The site considered here lies on a MIP18 family-like domain-containing protein from the Patescibacteria group, and it poses a mixed chemical problem. Charged side chains sit among aromatic rings, methionines and accessible backbone groups, spread over helices, strands and loops. A binder must cover the nonpolar patches while finding partners for the polar groups that it shields from water.

Target sequence: MMTKQQVWDKLRKVIDPELKINIVDLGLVYKVTVGKKIHILMTLTSPGCPLAGMFEALVKHALKQLPRIDVDRDVQIELTFDPPWTSDMMSEAAKAELGF

Starting nanobody sequence: DVQLVESGGGLVQPGGSLRLSCAASGRGFSTRVMGWFRQAPGKAREFVVAILGKHIIYDAVSLEGRFTISRDNAKNTVYLQINSLRPEDTAVYYCASIQNAGYDESELINYVDYWGQGTLVTVSS

Structure prediction before any mutation:
């Protein structure tokens, strides 16, 4: 049986290729719900980012490692910009690494 | 720094309702995770509900939907609507500012960066 923590752990392995920091430490993942489906509410550093589809693919790829999962059927990724992302949303470790 | 001031606590009868308010100071309120915790006499402080933007991002299932969080960004205020009050809801209720989500709700208390002073809710038995 899959837990919310197992999903969070896999999400921490998804690396933003520009910033070289995982998307959880960047504060890009707002909510994880585990029920009949896994629902991930997330954002991007800007609303005009052309790489939105890339992040969806990276997240689904990371979640394929979970047992007994069909990511195309079982995972829903929702992008939101409410609230818009700010650098204050990063973990203290990520802020330190990027010089904030 | 953020300062949080709760209000709205008091004595109510079982089945009653209260709305708690939390006035926040400081910039960036609209992008902070805000939440409510409570502490009954002799018990550990426990998580109730949290909101980011207009999304309820964590909600304690054991409270059966009787506790509803909302926010008014123009007033820098978070509300907790408490319905169908029971004697076991008697507690000091604390407003909290929480570092960004990325944790299971059981860990959220470890990531609170600012607490209010608390407001007492007493439900008569």
């Amino acid at each position: 049986m899959m837990t919310k923590q197992q999903v969070w752990d896999k999400l921490r392995k998804v690396i933003d290729p520009e910033l070289k920091i995982n998307i959880v430490d960047l504060g890009l993942v707002y909510k994880v719900t585990v029920g009949k489906k896994i629902h991930i509410l997330m954002t991007l550093t800007s609303p005009g980012c052309p790489l939105a589809g890339m992040f969806e693919a990276l997240v689904k790829h990371a979640l394929k490692q979970l047992p007994r999962i069909d990511v195309d059927r079982d995972v829903q990724i929702e992008l939101t910009f409410d609230p818009p992302w700010t650098s204050d949303m990063m973990s203290e470790a990520a802020k330190a690494e990027l010089g904030f | 720094d953020v300062q949080l001031v709760e209000s709205g606590g008091g004595l109510v009868q079982p089945g009653g309702s209260l709305r708690l308010s939390c006035a926040a100071s400081g910039r960036g309120f609209s992008t902070r995770v805000m939440g409510w915790f409570r502490q009954a006499p002799g018990k550990a402080r426990e998580f109730v509900v949290a909101i980011l933007g207009k999304h309820i991002i964590y909600d304690a299932v054991s409270l059966e939907g009787r506790f509803t969080i909302s926010r008014d960004n123009a007033k820098n205020t978070v509300y907790l609507q408490i319905n169908s009050l029971r004697p076991e809801d008697t507690a000091v209720y604390y407003c909290a500012s929480i570092q960004n989500a990325g944790y299971d709700e059981s860990e959220l208390i470890n990531y609170v960066d600012y607490w209010g002073q608390g407001t007492l809710v007493t439900v008569s038995s």

Residues are numbered sequentially along each chain, not by an antibody scheme. All structures and outcomes were predicted by computer, and none was measured in an experiment. Each variant was made from, and compared with, the best design so far, called the reference.

In the starting design, Thr31 of CDR1 lay against the target's Pro83, Thr86 and Met89. In CDR2, Leu52 rested on target Tyr30 and Pro83, His55 met Leu41 and the Asp82 backbone, and the Ile56 backbone hydrogen-bonded to Lys31. In CDR3, the Gly102 backbone bonded to target Arg12, and Glu105 formed a salt bridge with Lys4.

## Variant 1: positions 52, 100 and 105

This variant had phenylalanine in place of Leu52, valine in place of Asn100 and alanine in place of Glu105. The leucine had contacted target Tyr30 and Pro83, the asparagine had grazed Gly27 and Met89, and the glutamate had paired with Lys4. The variant ranked far lower and was discarded. No reliable complex was predicted. Crowding by the ring or loss of the salt bridge may have contributed, but the changes could not be separated.

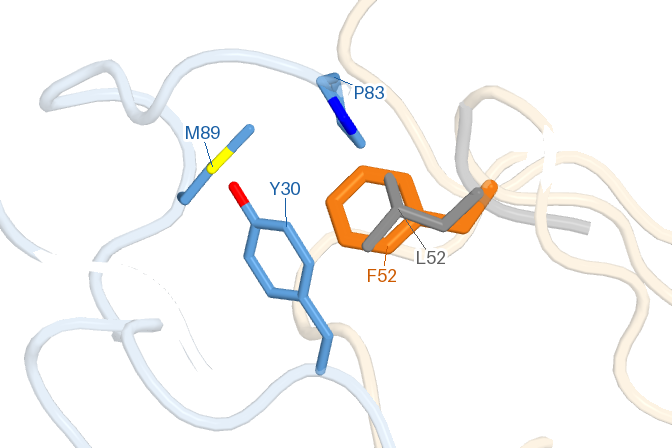
Phenylalanine in place of Leu52 near target Tyr30, Pro83 and Met89, with the old side chain gray, the new one orange and target residues blue. The close-ups each come from a single predicted structure, whose polar contacts are dashed; the discussion ignores those that don't recur across predictions.

## Variant 2: position 30

Asparagine was put in place of Ser30, a CDR1 residue that only brushed target Pro83. The ranking was essentially unchanged, and serine stayed. Asparagine made the same faint contact, suggesting a peripheral position.

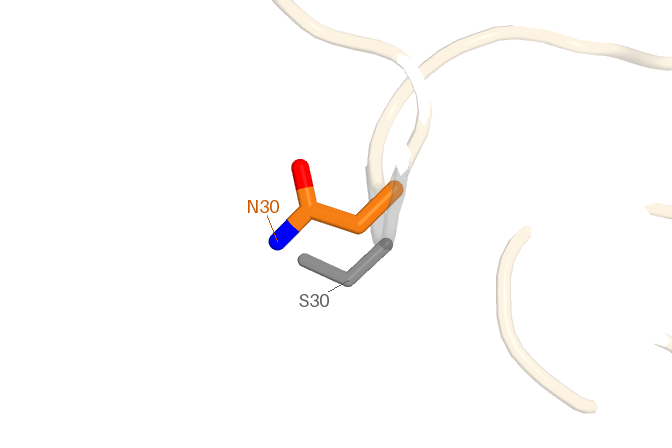
Asparagine in place of Ser30, with no target residue close enough to draw.

## Variant 3: position 104

Glutamate stood in place of Asp104, which lightly touched target Lys4 and Gln5 from CDR3. By the model, binding was about as likely as before, so aspartate was kept. The longer side chain lay against Lys4, Gln5 and Trp8 and hydrogen-bonded to the Gln5 backbone. These added contacts brought no evident benefit.

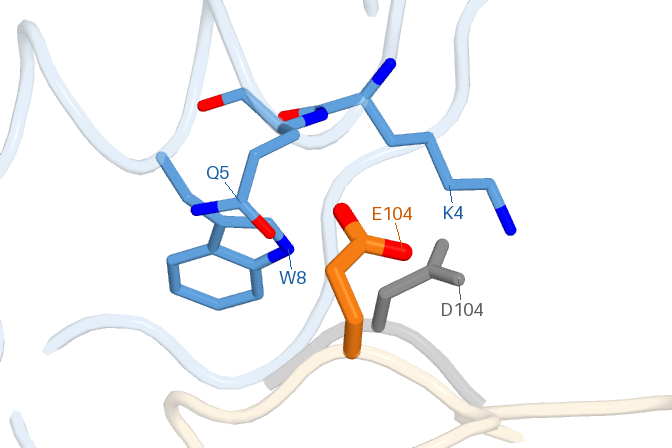
Glutamate in place of Asp104, beside target Lys4, Gln5 and Trp8.

## Variant 4: position 57

The change was glutamine in place of Ile57, a CDR2 residue in marginal contact with the target's strand residues Tyr30 and Lys31. The modelled interface improved, and the variant became the reference.

The backbone hydrogen bond to Lys31 now came from position 57 instead of 56. The binder's Ile56 settled against Tyr30 and Leu41, and its Tyr58 bonded to the Tyr30 backbone, while His55 released Leu41 and Asp82. Removing a nonpolar, β-branched side chain may have let CDR2 sit more favorably along the strand.

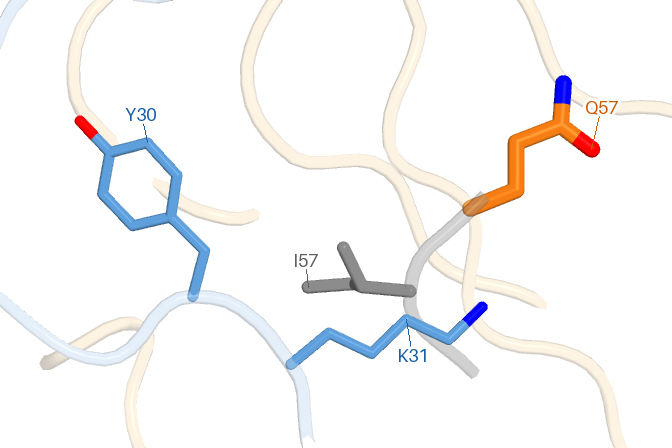
Glutamine in place of Ile57, beside target Tyr30 and Lys31.

## Variant 5: position 101

Proline was introduced in place of Ala101, which skimmed target Val29, Tyr30 and Met89 from CDR3. This variant was more likely to bind, by the model, and was carried forward. The proline ring fitted against Gly27, Tyr30 and Met89, and the binder's Asp104 gained packing and a hydrogen bond with target Trp8. Proline probably both filled a largely nonpolar space and stiffened the loop in a useful shape.

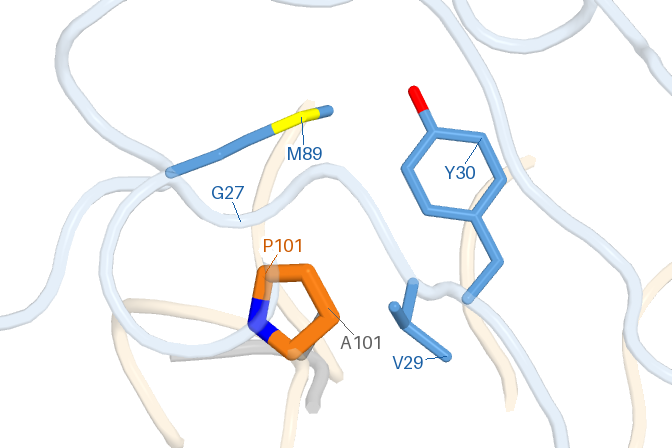
Proline in place of Ala101, among target Gly27, Val29, Tyr30 and Met89.

## Variant 6: positions 33, 100 and 109

Three changes came together: isoleucine in place of Val33, arginine in place of Asn100 and leucine in place of Ile109. Only Asn100 had steady target contacts, by now with Met89 and Met90. The variant ranked higher, and all three changes entered the reference.

Arg100 kept both methionine contacts, added Ser91 and hydrogen-bonded to the backbones of Val24 and Met89. Arginine suits such a spot because its long stem can pack while its tip donates bonds to carbonyl oxygens. Ile33 and Leu109 stayed clear of the target, but indirect effects remained possible, so the gain could not be assigned to one change.

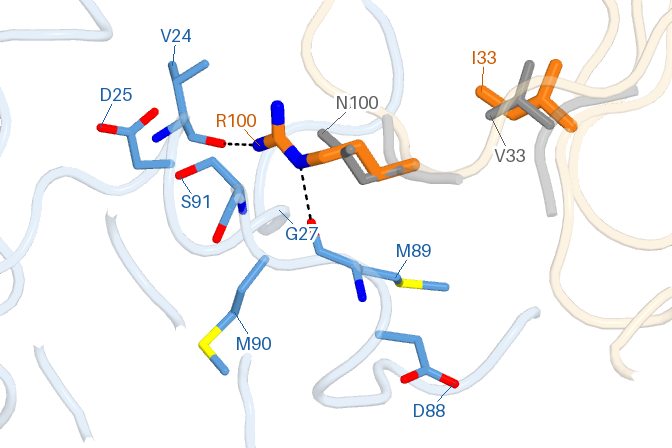
Arginine in place of Asn100 and isoleucine in place of Val33, with target residues including Val24, Met89, Met90 and Ser91.

## Variant 7: position 106

Aspartate was placed at CDR3 position 106 in place of serine, which had no consistent target contact. The modelled interface was about as good as before, and the change was not adopted. Aspartate found no partner either. The hydrogen bond from the binder's Asp104 to target Trp8 disappeared, suggesting that it was dispensable.

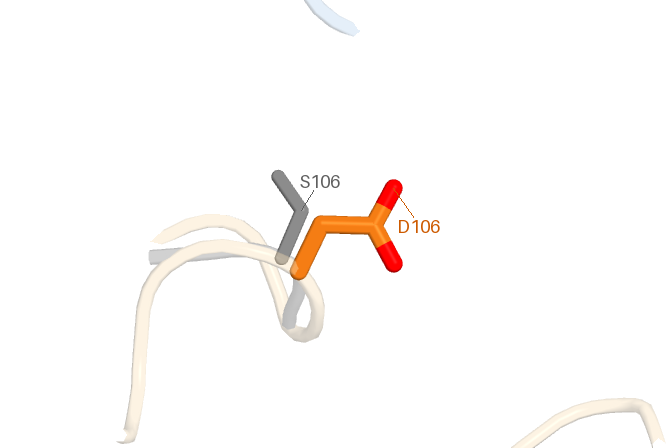
Aspartate in place of Ser106, with no target residue within drawing range.

## Variant 8: positions 58, 102 and 103

This variant combined aspartate in place of Tyr58, proline in place of Gly102 and phenylalanine in place of Tyr103. Tyr58 had bonded to the target's Tyr30 backbone and leaned on Lys31. Gly102 had grazed Trp8, Arg12, Val24 and Val29, and Tyr103 only Trp8. The modelled interface deteriorated sharply, and the reference stood.

Asp58 lost contact with the target, and Ile56 left Tyr30, Lys31 and Leu41, while His55 met Leu41, Thr80 and Asp82. Pro102 brushed only Trp8, although Phe103 lay against Trp8 and Val24 and made a backbone hydrogen bond to Trp8. Both loops were disturbed, so no single cause could be identified.

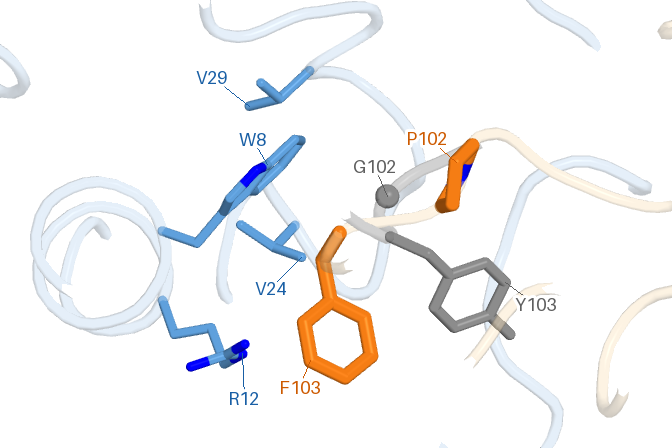
Proline in place of Gly102 and phenylalanine in place of Tyr103, near target Trp8, Arg12, Val24 and Val29.

## Variant 9: position 57

Arginine was tried in place of Gln57, whose backbone bonded to target Lys31. The variant ranked level with the reference, which kept glutamine. The bond persisted, as expected of an interaction that does not use the binder's side chain.

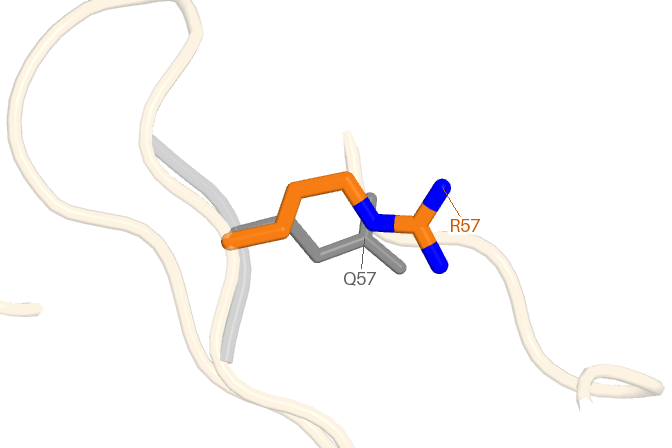
Arginine in place of Gln57, with no target residue near enough to show.

## Variant 10: position 52

Valine stood in place of Leu52, which spanned target Tyr30 and Pro83. By the model, the variant was much less likely to bind, and leucine was retained. Valine still met Pro83 but no longer Tyr30. Being one carbon shorter, it probably could not bridge the two rings.

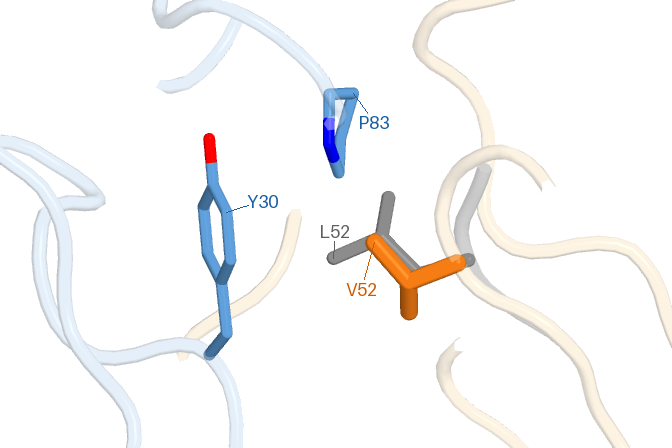
Valine in place of Leu52, with target Tyr30 and Pro83.

## Variant 11: position 58

Histidine was put in place of Tyr58, which lay along target Lys31 and bonded to the Tyr30 backbone. The variant ranked far below the reference and was dropped. Histidine kept the Lys31 contact but not the hydrogen bond. Either that loss or the smaller, more polar ring could have been responsible.

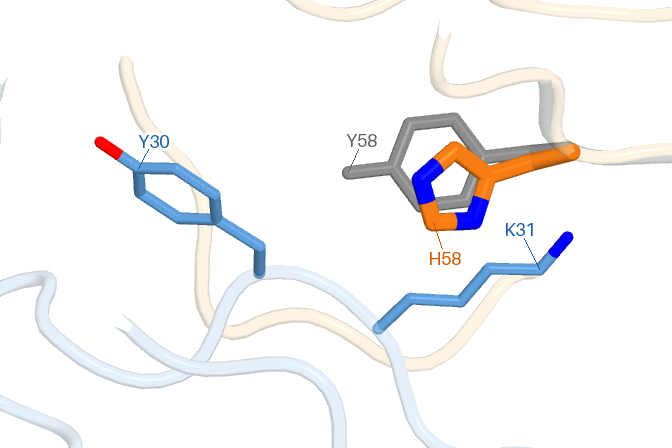
Histidine in place of Tyr58, beside target Tyr30 and Lys31.

## Variant 12: position 100

The change was glycine in place of Arg100, which bonded to the target's Val24 and Met89 backbones and rested on Met89, Met90 and Ser91. The modelled interface deteriorated, so arginine stayed. Only a faint contact with Met89 remained. This isolated change suggested that the arginine side chain contributed, although glycine may also have loosened the loop.

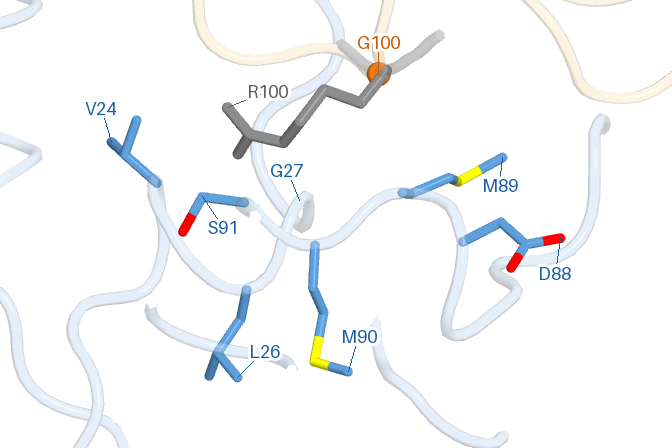
Glycine in place of Arg100, with target residues including Val24, Met89, Met90 and Ser91.

## Variant 13: positions 102, 103 and 105

CDR3 received alanine in place of Gly102, phenylalanine in place of Tyr103 and valine in place of Glu105. The first two had lightly touched the target around Trp8, and Glu105 had paired with Lys4. Binding became far less likely, by the model, and none of the changes was kept. No dependable pose emerged. As in variant 1, the salt-bridging glutamate had been removed, but again alongside other changes.

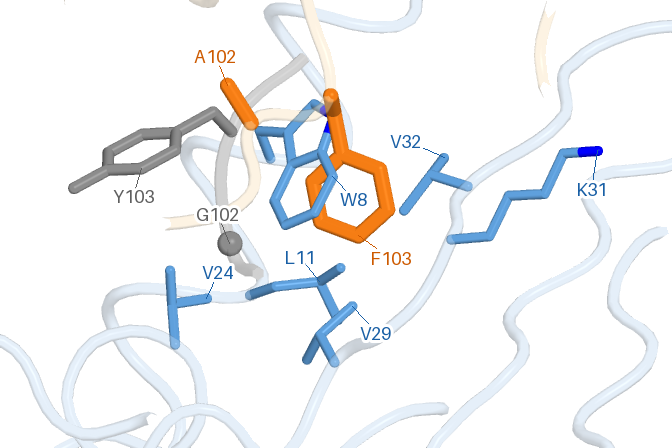
Phenylalanine in place of Tyr103 and alanine in place of Gly102, overlaid on the reference pose near target residues including Trp8, Val24 and Val29.

## Variant 14: position 57

Asparagine was introduced in place of Gln57, the backbone partner of target Lys31. The ranking held steady, and glutamine remained. The bond again survived. Three polar side chains of differing length had thus performed alike, suggesting that the earlier gain came from removing isoleucine more than from anything specific to glutamine.

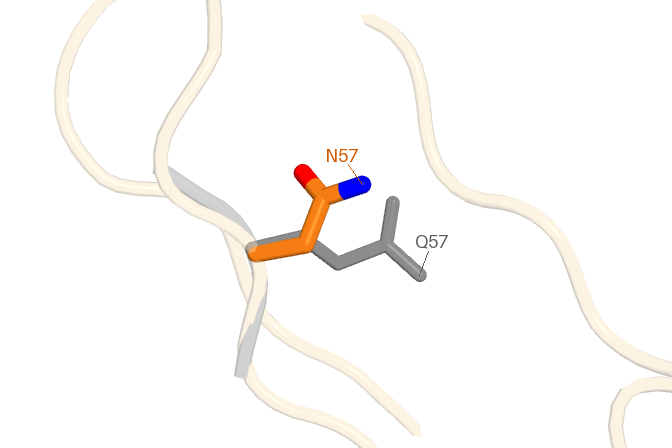
Asparagine in place of Gln57, with no target residue close enough to appear.

## Variant 15: position 102

Threonine stood in place of Gly102, which passed close to target Trp8, Arg12, Val24 and Val29. The modelled interface deteriorated greatly, and glycine was kept. Threonine grazed only Trp8. The binder's Arg100 lost contact with Met90, Pro101 with Gly27, and Asp104 lost a salt bridge to Lys4. A side chain here apparently displaced the loop, whether by crowding or by restricting its backbone.

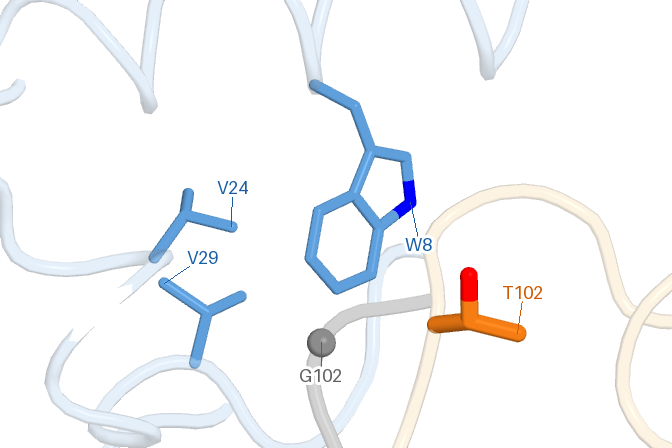
Threonine in place of Gly102, near target Trp8, Val24 and Val29.

## Variant 16: position 102

Leucine was tried in place of the same Gly102, with its light contacts around target Trp8 and Val24. The variant ranked lower and was set aside. Leucine lay against Trp8, and the binder's Tyr103 gained Arg12, but Arg100 lost its Met89 hydrogen bond and Met90 contact, and Pro101 left Gly27. The penalty was smaller than with threonine, so bulk alone did not explain it. The new packing may have partly offset the loop's displacement.

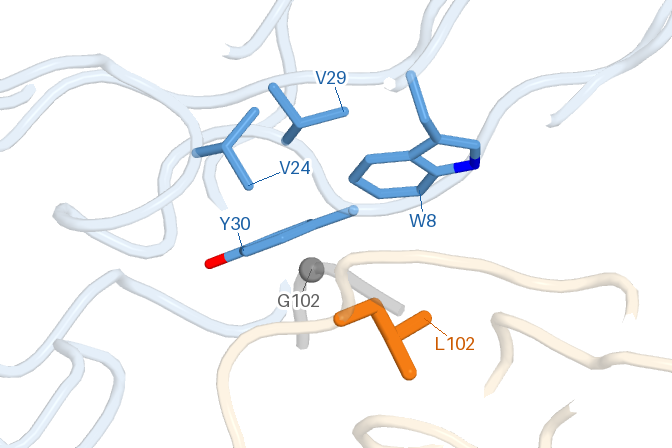
Leucine in place of Gly102, near target Trp8, Val24, Val29 and Tyr30.

## Variant 17: position 58

Tryptophan was put in place of Tyr58, which contacted target Lys31 and the Tyr30 backbone. By the model, the variant was about as likely to bind as the reference, and tyrosine stayed. Like histidine, tryptophan kept Lys31 and lost the hydrogen bond. That bond therefore seemed nonessential when a large aromatic face could cover the lysine's hydrocarbon stem.

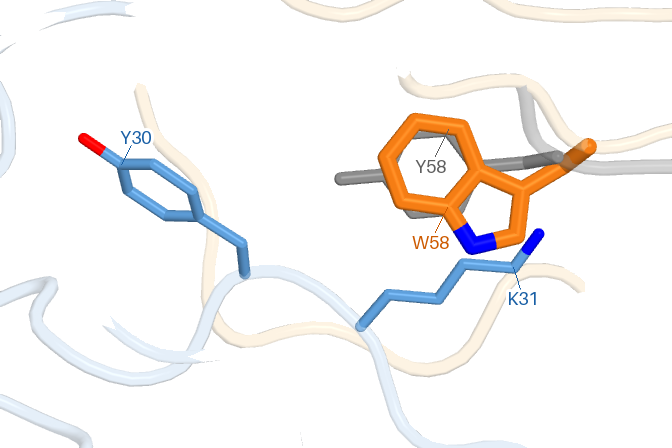
Tryptophan in place of Tyr58, beside target Tyr30 and Lys31.

## Variant 18: position 52

Glutamine stood in place of Leu52, the residue bridging target Tyr30 and Pro83. The variant ranked lower, and leucine was retained. Glutamine reached both residues, which may explain why it cost less than valine, but its polar amide probably suited the two rings less well than leucine did.

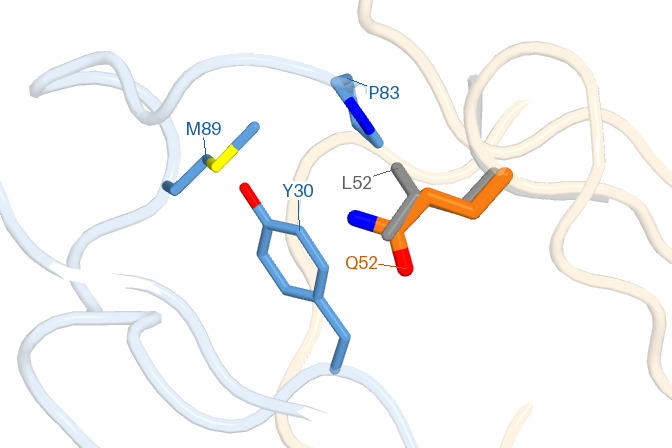
Glutamine in place of Leu52, near target Tyr30, Pro83 and Met89.

## The final design and the site's preferences

The best design was variant 6, which carried Ile33, Gln57, Arg100, Pro101 and Leu109. It ranked far higher than the starting design, and its interface was predicted with confidence.

Final sequence: DVQLVESGGGLVQPGGSLRLSCAASGRGFSTRIMGWFRQAPGKAREFVVAILGKHIQYDAVSLEGRFTISRDNAKNTVYLQINSLRPEDTAVYYCASIQRPGYDESELLNYVDYWGQGTLVTVSS

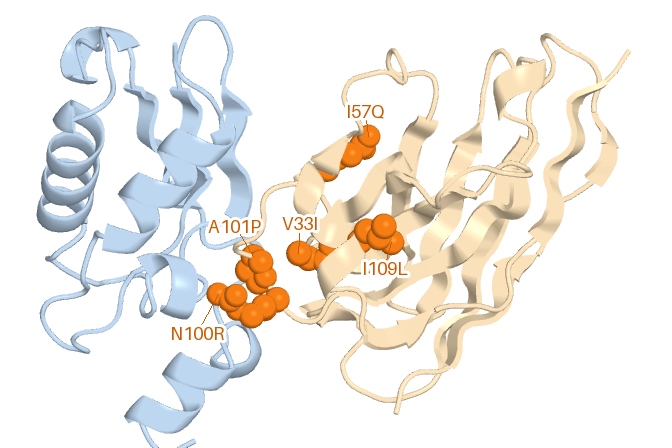
The final complex, with the target pale blue, the binder pale orange and side chains that differ from the start as orange spheres.

In CDR2, the predictions favored leucine at 52, nonpolar and long enough to span target Tyr30 and Pro83. Ile56 covered Tyr30, Lys31 and Leu41, though it was never varied. Position 57 bonded to Lys31 through its backbone and accepted glutamine, asparagine or arginine. Position 58 favored a large aromatic ring, tyrosine or tryptophan, against Lys31.

In CDR3, the predictions favored arginine at 100 to reach the target's Val24 and Met89 backbones, proline at 101 against Gly27, Tyr30 and Met89, and glycine at 102. Asp104 and Glu105 supplied negative charge opposite Lys4, with Asp104 also meeting Trp8, although the need for Glu105 was never tested alone.

The predictions argued against a shorter or polar residue at 52, isoleucine at 57, histidine at 58, glycine at 100 and a side chain at 102. They also gave no reason to seek extra contacts that came at the cost of those already made by the two loops.